Redesigning a minibinder for a Ruminococcus thioredoxin

A tryptophan sits just before the paired cysteines of this thioredoxin, from an unclassified Ruminococcus. Its broad indole ring, with nearby loops and helices, formed the site for a helical minibinder of 68 residues. Every structure and binding effect here, however plausible, was computed and not measured.

Target: MDEIELFAENFHEEVIDSELPVLIDFWAPWCGPCRAAAPAVAELAEELAELAEELAGRAKVCKVNVDEAPELASEFEVMNIPTFMVFKDGECIGREVGFRGKNSLTALLGL

Starting binder: GEAELVAELSRLSDMALPPAAEVTALIRKFREAAKNEKDREARLRYELYARYLLNEWGKMPGIPKELQ

A model of the two together, with the target as the first chain:
């Protein structure tokens, strides 16, 4: 299952209404550290897909391209990229500025 | 315009240690663009781009402290 791209129009449905914890990757194509983090984020998303073993269906991974949805980045006061946020039951329960490894993201999700 | 500034941002962001003078100049260009921009989404992008440069390299030698 691929990462879900977020915009203002689908944020509520995909994040607030989600029955699963949601990891959001705030990124941009020009951001070098974002590109360096992308393989780990994609690997995590694949492990969370229904076909993944232990983590299947435990969370979902979304992304916000700050060039295409700057109002989402502004709304959540994203000052640096990449920034990772975790939502659960419609609330932000975790935030990590910068990429510190895949295991740090798994921990942020509570997995 | 914006596309050319973003291309410059991308090029500097791919470097391990970009020249301080180029980082400084680009920060100033984005801040000036933000000041002059009436479209809210574009202004937010310019502000974010300037913040990104400062967070990544604002403390490197050669960056003026008044930018921080």
């Amino acid at each position: 299952m691929d990462e879900i791209e977020l915009f203002a129009e689908n944020f509520h449905e995909e994040v607030i209404d989600s029955e699963l914890p949601v990891l959001i990757d705030f990124w941009a194509p020009w951001c070098g550290p974002c590109r360096a983090a992308a393989p780990a984020v994609a690997e995590l998303a694949e492990e969370l897909a229904e076909l993944a073993e232990e983590l299947a269906g435990r969370a979902k991974v979304c992304k916000v391209n700050v060039d295409e949805a700057p109002e989402l980045a502004s709304e959540f006061e994203v000052m640096n990229i990449p920034t990772f946020m975790v939502f659960k039951d419609g609330e932000c329960i975790g935030r990590e500025v910068g990429f510190r490894g895949k295991n740090s993201l798994t921990a942020l999700l509570g997995l | 315009g914006e596309a050319e500034l973003v291309a410059e941002l991308s090029r500097l962001s791919d470097m391990a240690l970009p020249p301080a003078a180029e980082v400084t100049a680009l920060i100033r260009k984005f801040r000036e663009a933000a000041k002059n921009e009436k479209d809210r989404e574009a202004r937010l992008r310019y502000e974010l781009y300037a913040r990104y440069l400062l967070n990544e390299w604002g403390k490197m030698p050669g960056i003026p402290k008044e930018l921080q």

All mutations were in the binder, and each design was built from the best design so far.

Design 1. S10L and N55T replaced Ser10, which lay against the target's Trp30, and Asn55, which hydrogen-bonded to the target's Asn80 and Met79 backbone. The pair was predicted to make a looser binder than the starting design. No reliable pose emerged, though threonine may have been too short to keep those bonds.

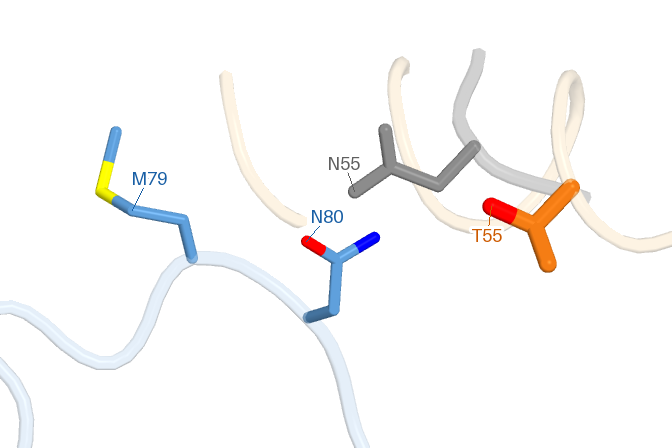
N55T beside target Met79 and Asn80, with the old side chain gray, the new one orange and target residues blue. Throughout, dashed lines are the polar contacts of just the one model drawn; only those that persist from model to model count as bonds in the text.

Design 2. L9M and Y52R changed two neighbors of the target's Trp30; Tyr52 also touched target Cys31 and Ile81. Afterward, the modelled binder held on far more loosely than the starting design. Its placement was uncertain, but a charge may have suited that nonpolar surface poorly.

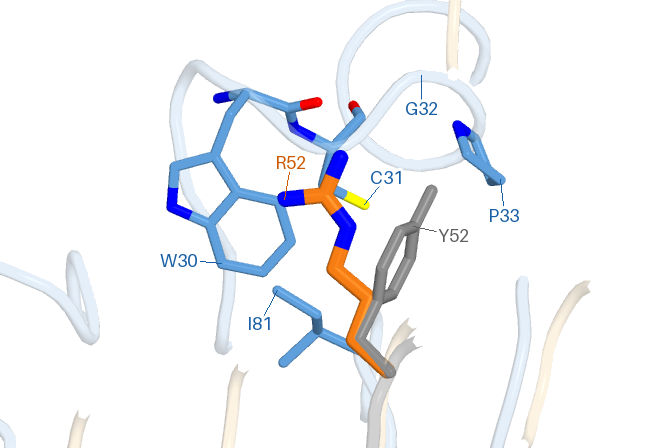
Y52R laid onto the earlier pose, near target Trp30, Cys31 and Ile81.

Design 3. L48F replaced a leucine on helix 3 that rested on the target's Trp30 and Val66. Relative to the starting design, it was predicted to bind far better. Phe48 kept those partners and reached target Ala73, Val78 and Ile81, apparently filling a hydrophobic hollow that leucine had left partly empty. Binder Tyr52 and Glu56 also gained contact with target Asn80. L48F was carried forward.

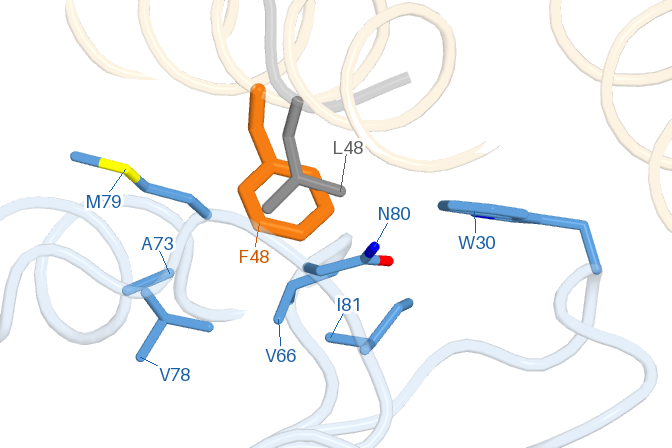
L48F among target Trp30, Val66, Ala73, Val78 and Ile81.

Design 4. D14E lengthened the acid paired with the target's Arg35, while E56D shortened one that touched and hydrogen-bonded to target Asn80. The takeaway was that computed binding deteriorated. The salt bridge and hydrogen bond both survived, but Asp56 no longer packed against Asn80, a possible cost of its shorter reach.

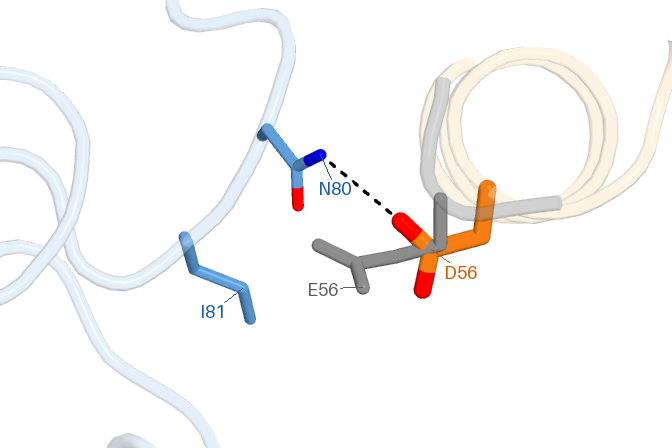
E56D near target Asn80 and Ile81.

Design 5. S13I and R51Y altered Ser13, hydrogen-bonded to the target's Trp30 and Gly32 backbone, and Arg51, which bonded to the target's Val78 backbone and lay along Met79. Modelled binding dropped sharply. Ile13 leaned on Trp30, Tyr51 only grazed Met79, and binder Ser10 lost Trp30. The missing backbone hydrogen bonds offered a likely explanation.

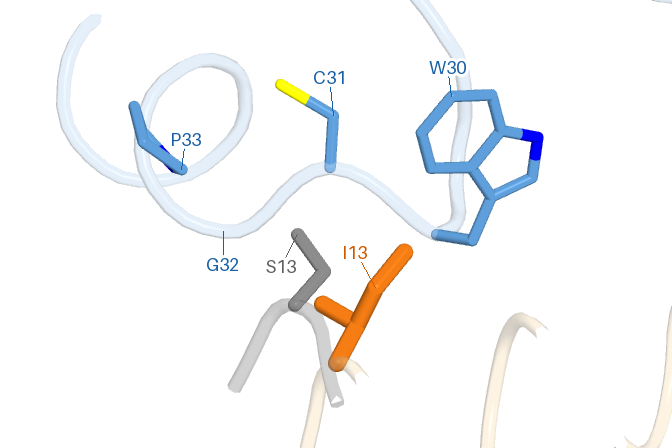
S13I beside target Trp30, Cys31, Gly32 and Pro33.

Design 6. L9F and D14Q changed helix 1, where Leu9 met the target's Trp30 and Asp14 paired with target Arg35. Judged against the best design so far, they conferred greatly diminished predicted binding. No trustworthy pose remained to show why, although neutral glutamine could not have kept the salt bridge.

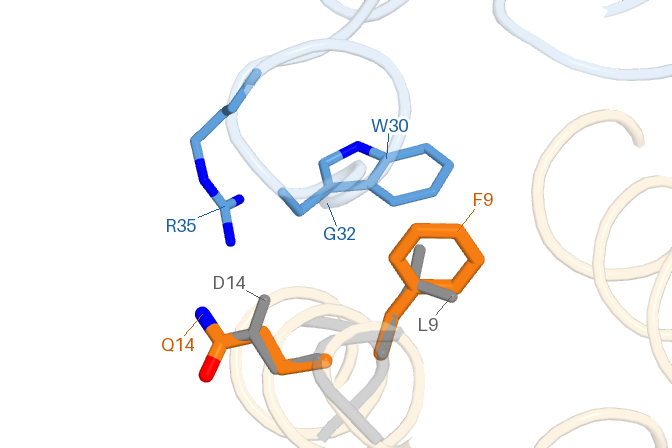
L9F and D14Q laid onto the earlier pose, near target Trp30, Gly32 and Arg35.

Design 7. S10M and L44Y enlarged Ser10, next to the target's Trp30, and Leu44, which covered target Pro70, Glu71 and Ser74. They were predicted to make a much looser binder. Crowding at either position was conceivable, but the pose was too uncertain to tell.

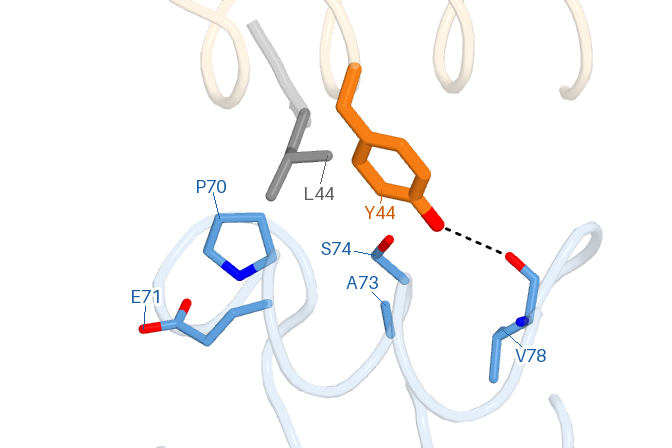
L44Y beside target Pro70, Glu71 and Ser74.

Design 8. Y49S and R51Y replaced Tyr49, which touched the target's Trp30 and hydrogen-bonded to Asp67, and Arg51, the partner of target Val78 and Met79. The modelled binder then held on more loosely than the best design so far. Ser49 hardly reached Trp30 and lost Asp67, while Tyr51 kept Met79 but lost the backbone bond. Either loss could have mattered.

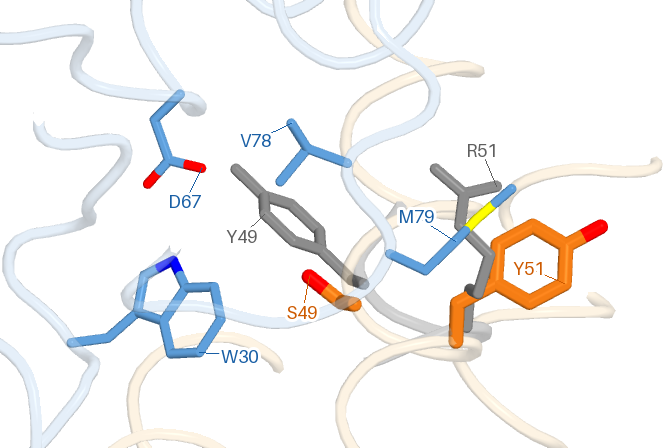
Y49S and R51Y with target Trp30, Asp67, Val78 and Met79.

Design 9. D14T and R51W removed the acid facing the target's Arg35 and the arginine beside target Val78 and Met79. Relative to the best design so far, the variant was expected to bind worse. Thr14 made no lasting contact, Trp51 only packed on Met79, and binder Asn55 stopped packing against target Asn80. A large ring apparently did not compensate for the lost polar links.

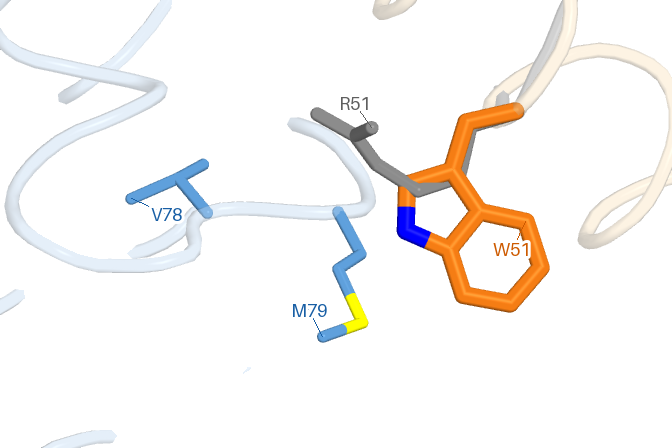
R51W beside target Val78 and Met79.

Design 10. E41M and E56R replaced Glu41, close to the like-charged target Glu71, and Glu56, bonded to target Asn80. Here computed binding improved. Met41 packed against target Pro70 and Glu71, and Arg56 against target Pro33. Relief of charge repulsion plausibly helped, though neither mutation was tested alone. Both were kept, despite the binder losing Ser13's bond to Trp30 and the packing of Leu44 on Ser74 and Asn55 on Asn80.

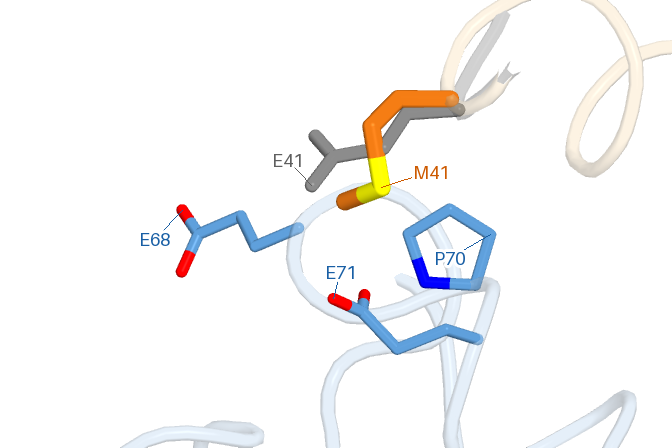
E41M near target Glu68, Pro70 and Glu71.

Design 11. F48I and R51L exchanged the ring in the target's hydrophobic hollow and the arginine lying on target Met79. Predicted binding fell steeply. There was no dependable pose, but isoleucine, like the original leucine, may have been too small to fill the hollow.

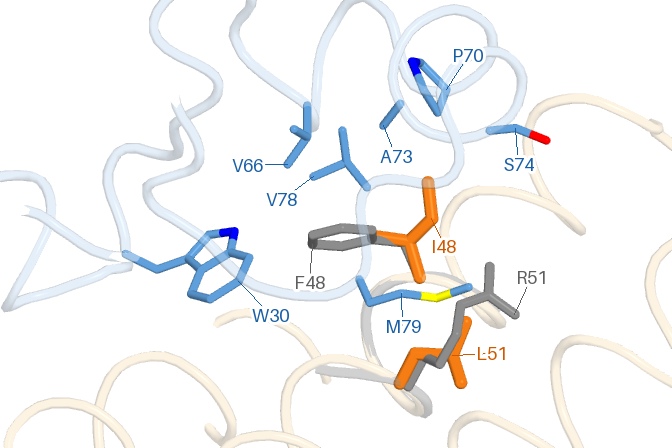
F48I and R51L laid onto the earlier pose, near target Trp30, Val66, Val78 and Met79.

Design 12. L9F and Y49K changed Leu9 and Tyr49, both against the target's Trp30, with Tyr49 also bonded to target Asp67. Judged against the best design so far, they conferred diminished modelled binding. Both new residues touched Trp30, and Lys49 formed a salt bridge with Asp67. However, binder Ser10 lost Trp30 and Asp14 lost target Arg35, suggesting that the bulkier Phe9 had disturbed helix 1.

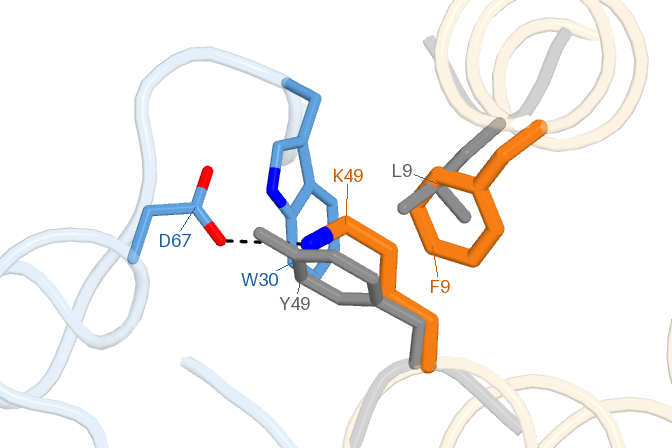
Y49K and L9F with target Trp30 and Asp67.

Design 13. Y52I replaced a tyrosine spanning the target's Trp30, Asn80 and Ile81. It was predicted to make a far looser binder. Ile52 retained Trp30 and Asn80 but fell short of Ile81, so this position probably needed the reach and flat face of a ring.

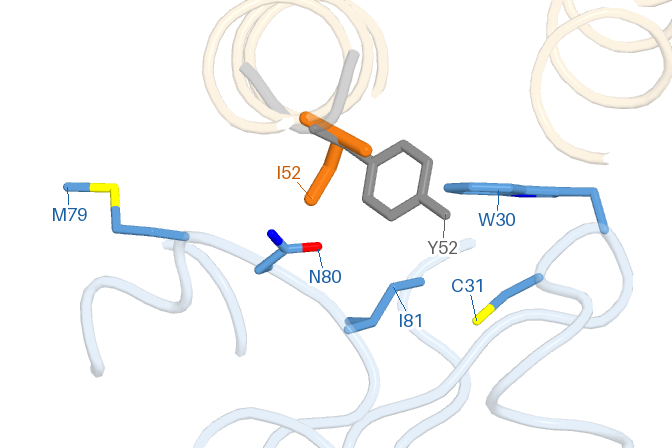
Y52I among target Trp30, Asn80 and Ile81.

Design 14. T24I and Y49R changed Thr24, on helix 2 with no stable target contact, and Tyr49, the partner of target Trp30 and Asp67. Afterward, the modelled binder held on more tightly than the best design so far. Arg49 lay against Trp30 and formed a salt bridge with Asp67, binder Asn55 again packed on target Asn80, and Ile24 made no lasting contact. The charge pair was a plausible but unproven cause; lysine had formed it too in design 12, where L9F may have masked a benefit. Both mutations were carried forward.

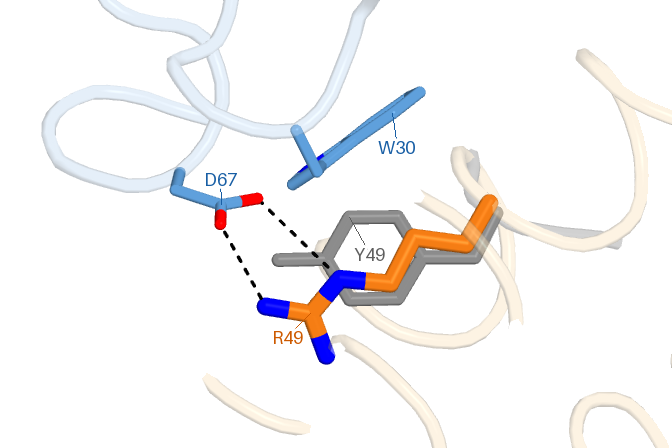
Y49R with target Trp30 and Asp67.

Design 15. K59R and K65R swapped loop lysines that had no persistent contact with the target. The variant was expected to bind about as well as the best design so far. The arginines kept the charge and likewise stayed clear, while binder Asn55 lost its packing on target Asn80. Neither was retained.

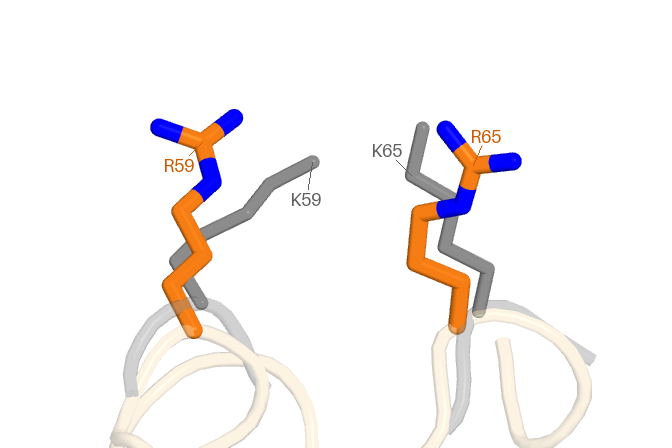
K59R and K65R, with no target residue close enough to draw.

Design 16. K35R replaced a helix 2 lysine that did not engage the target. Computed binding held roughly steady. The binder's new arginine made no lasting contact either, as might be expected of a conservative swap outside the interface, and it was not kept.

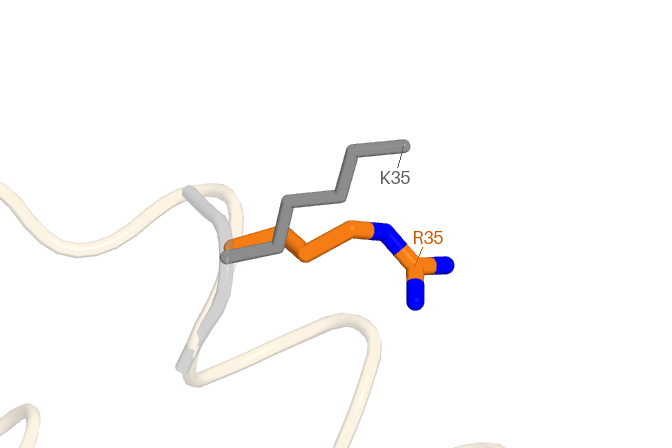
K35R, with no target residue near enough to draw.

Design 14 was the best overall, carrying T24I, E41M, L48F, Y49R and E56R. It had a confidently modelled interface and was predicted to bind far better than the start.

Final binder: GEAELVAELSRLSDMALPPAAEVIALIRKFREAAKNEKDRMARLRYEFRARYLLNRWGKMPGIPKELQ

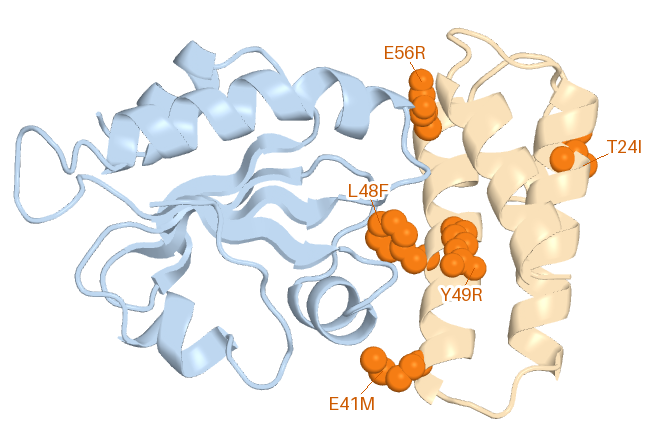
The final complex, with the target pale blue, the binder pale orange and side chains that differ from the start as orange spheres.

The predictions favored a binder that surrounded the target's Trp30, with helix 3 supplying most of the interface. The clearest preferences were for aromatic rings: phenylalanine at binder position 48, filling the hollow lined by target Trp30, Val66, Ala73, Val78 and Ile81, and tyrosine at 52, reaching Ile81.

Evidence elsewhere came from paired mutations and was less certain. On helix 3, it favored methionine at 41 and leucine at 44 over target Pro70 and Glu71, arginine at 49 opposite Asp67, arginine at 51 along Met79, asparagine at 55 bonding to the Met79 backbone, and arginine at 56 by Pro33. On helix 1, it favored leucine at 9 and serine at 10 against Trp30, serine at 13 bonding to the Gly32 backbone, and aspartate at 14 opposite Arg35.

The predictions argued against giving up either ring, placing an acid beside target Glu71, adding bulk on helix 1 near Trp30, or trading polar partners for hydrophobic ones at binder positions 13 and 51. Lysine-to-arginine swaps outside the interface offered no computed gain.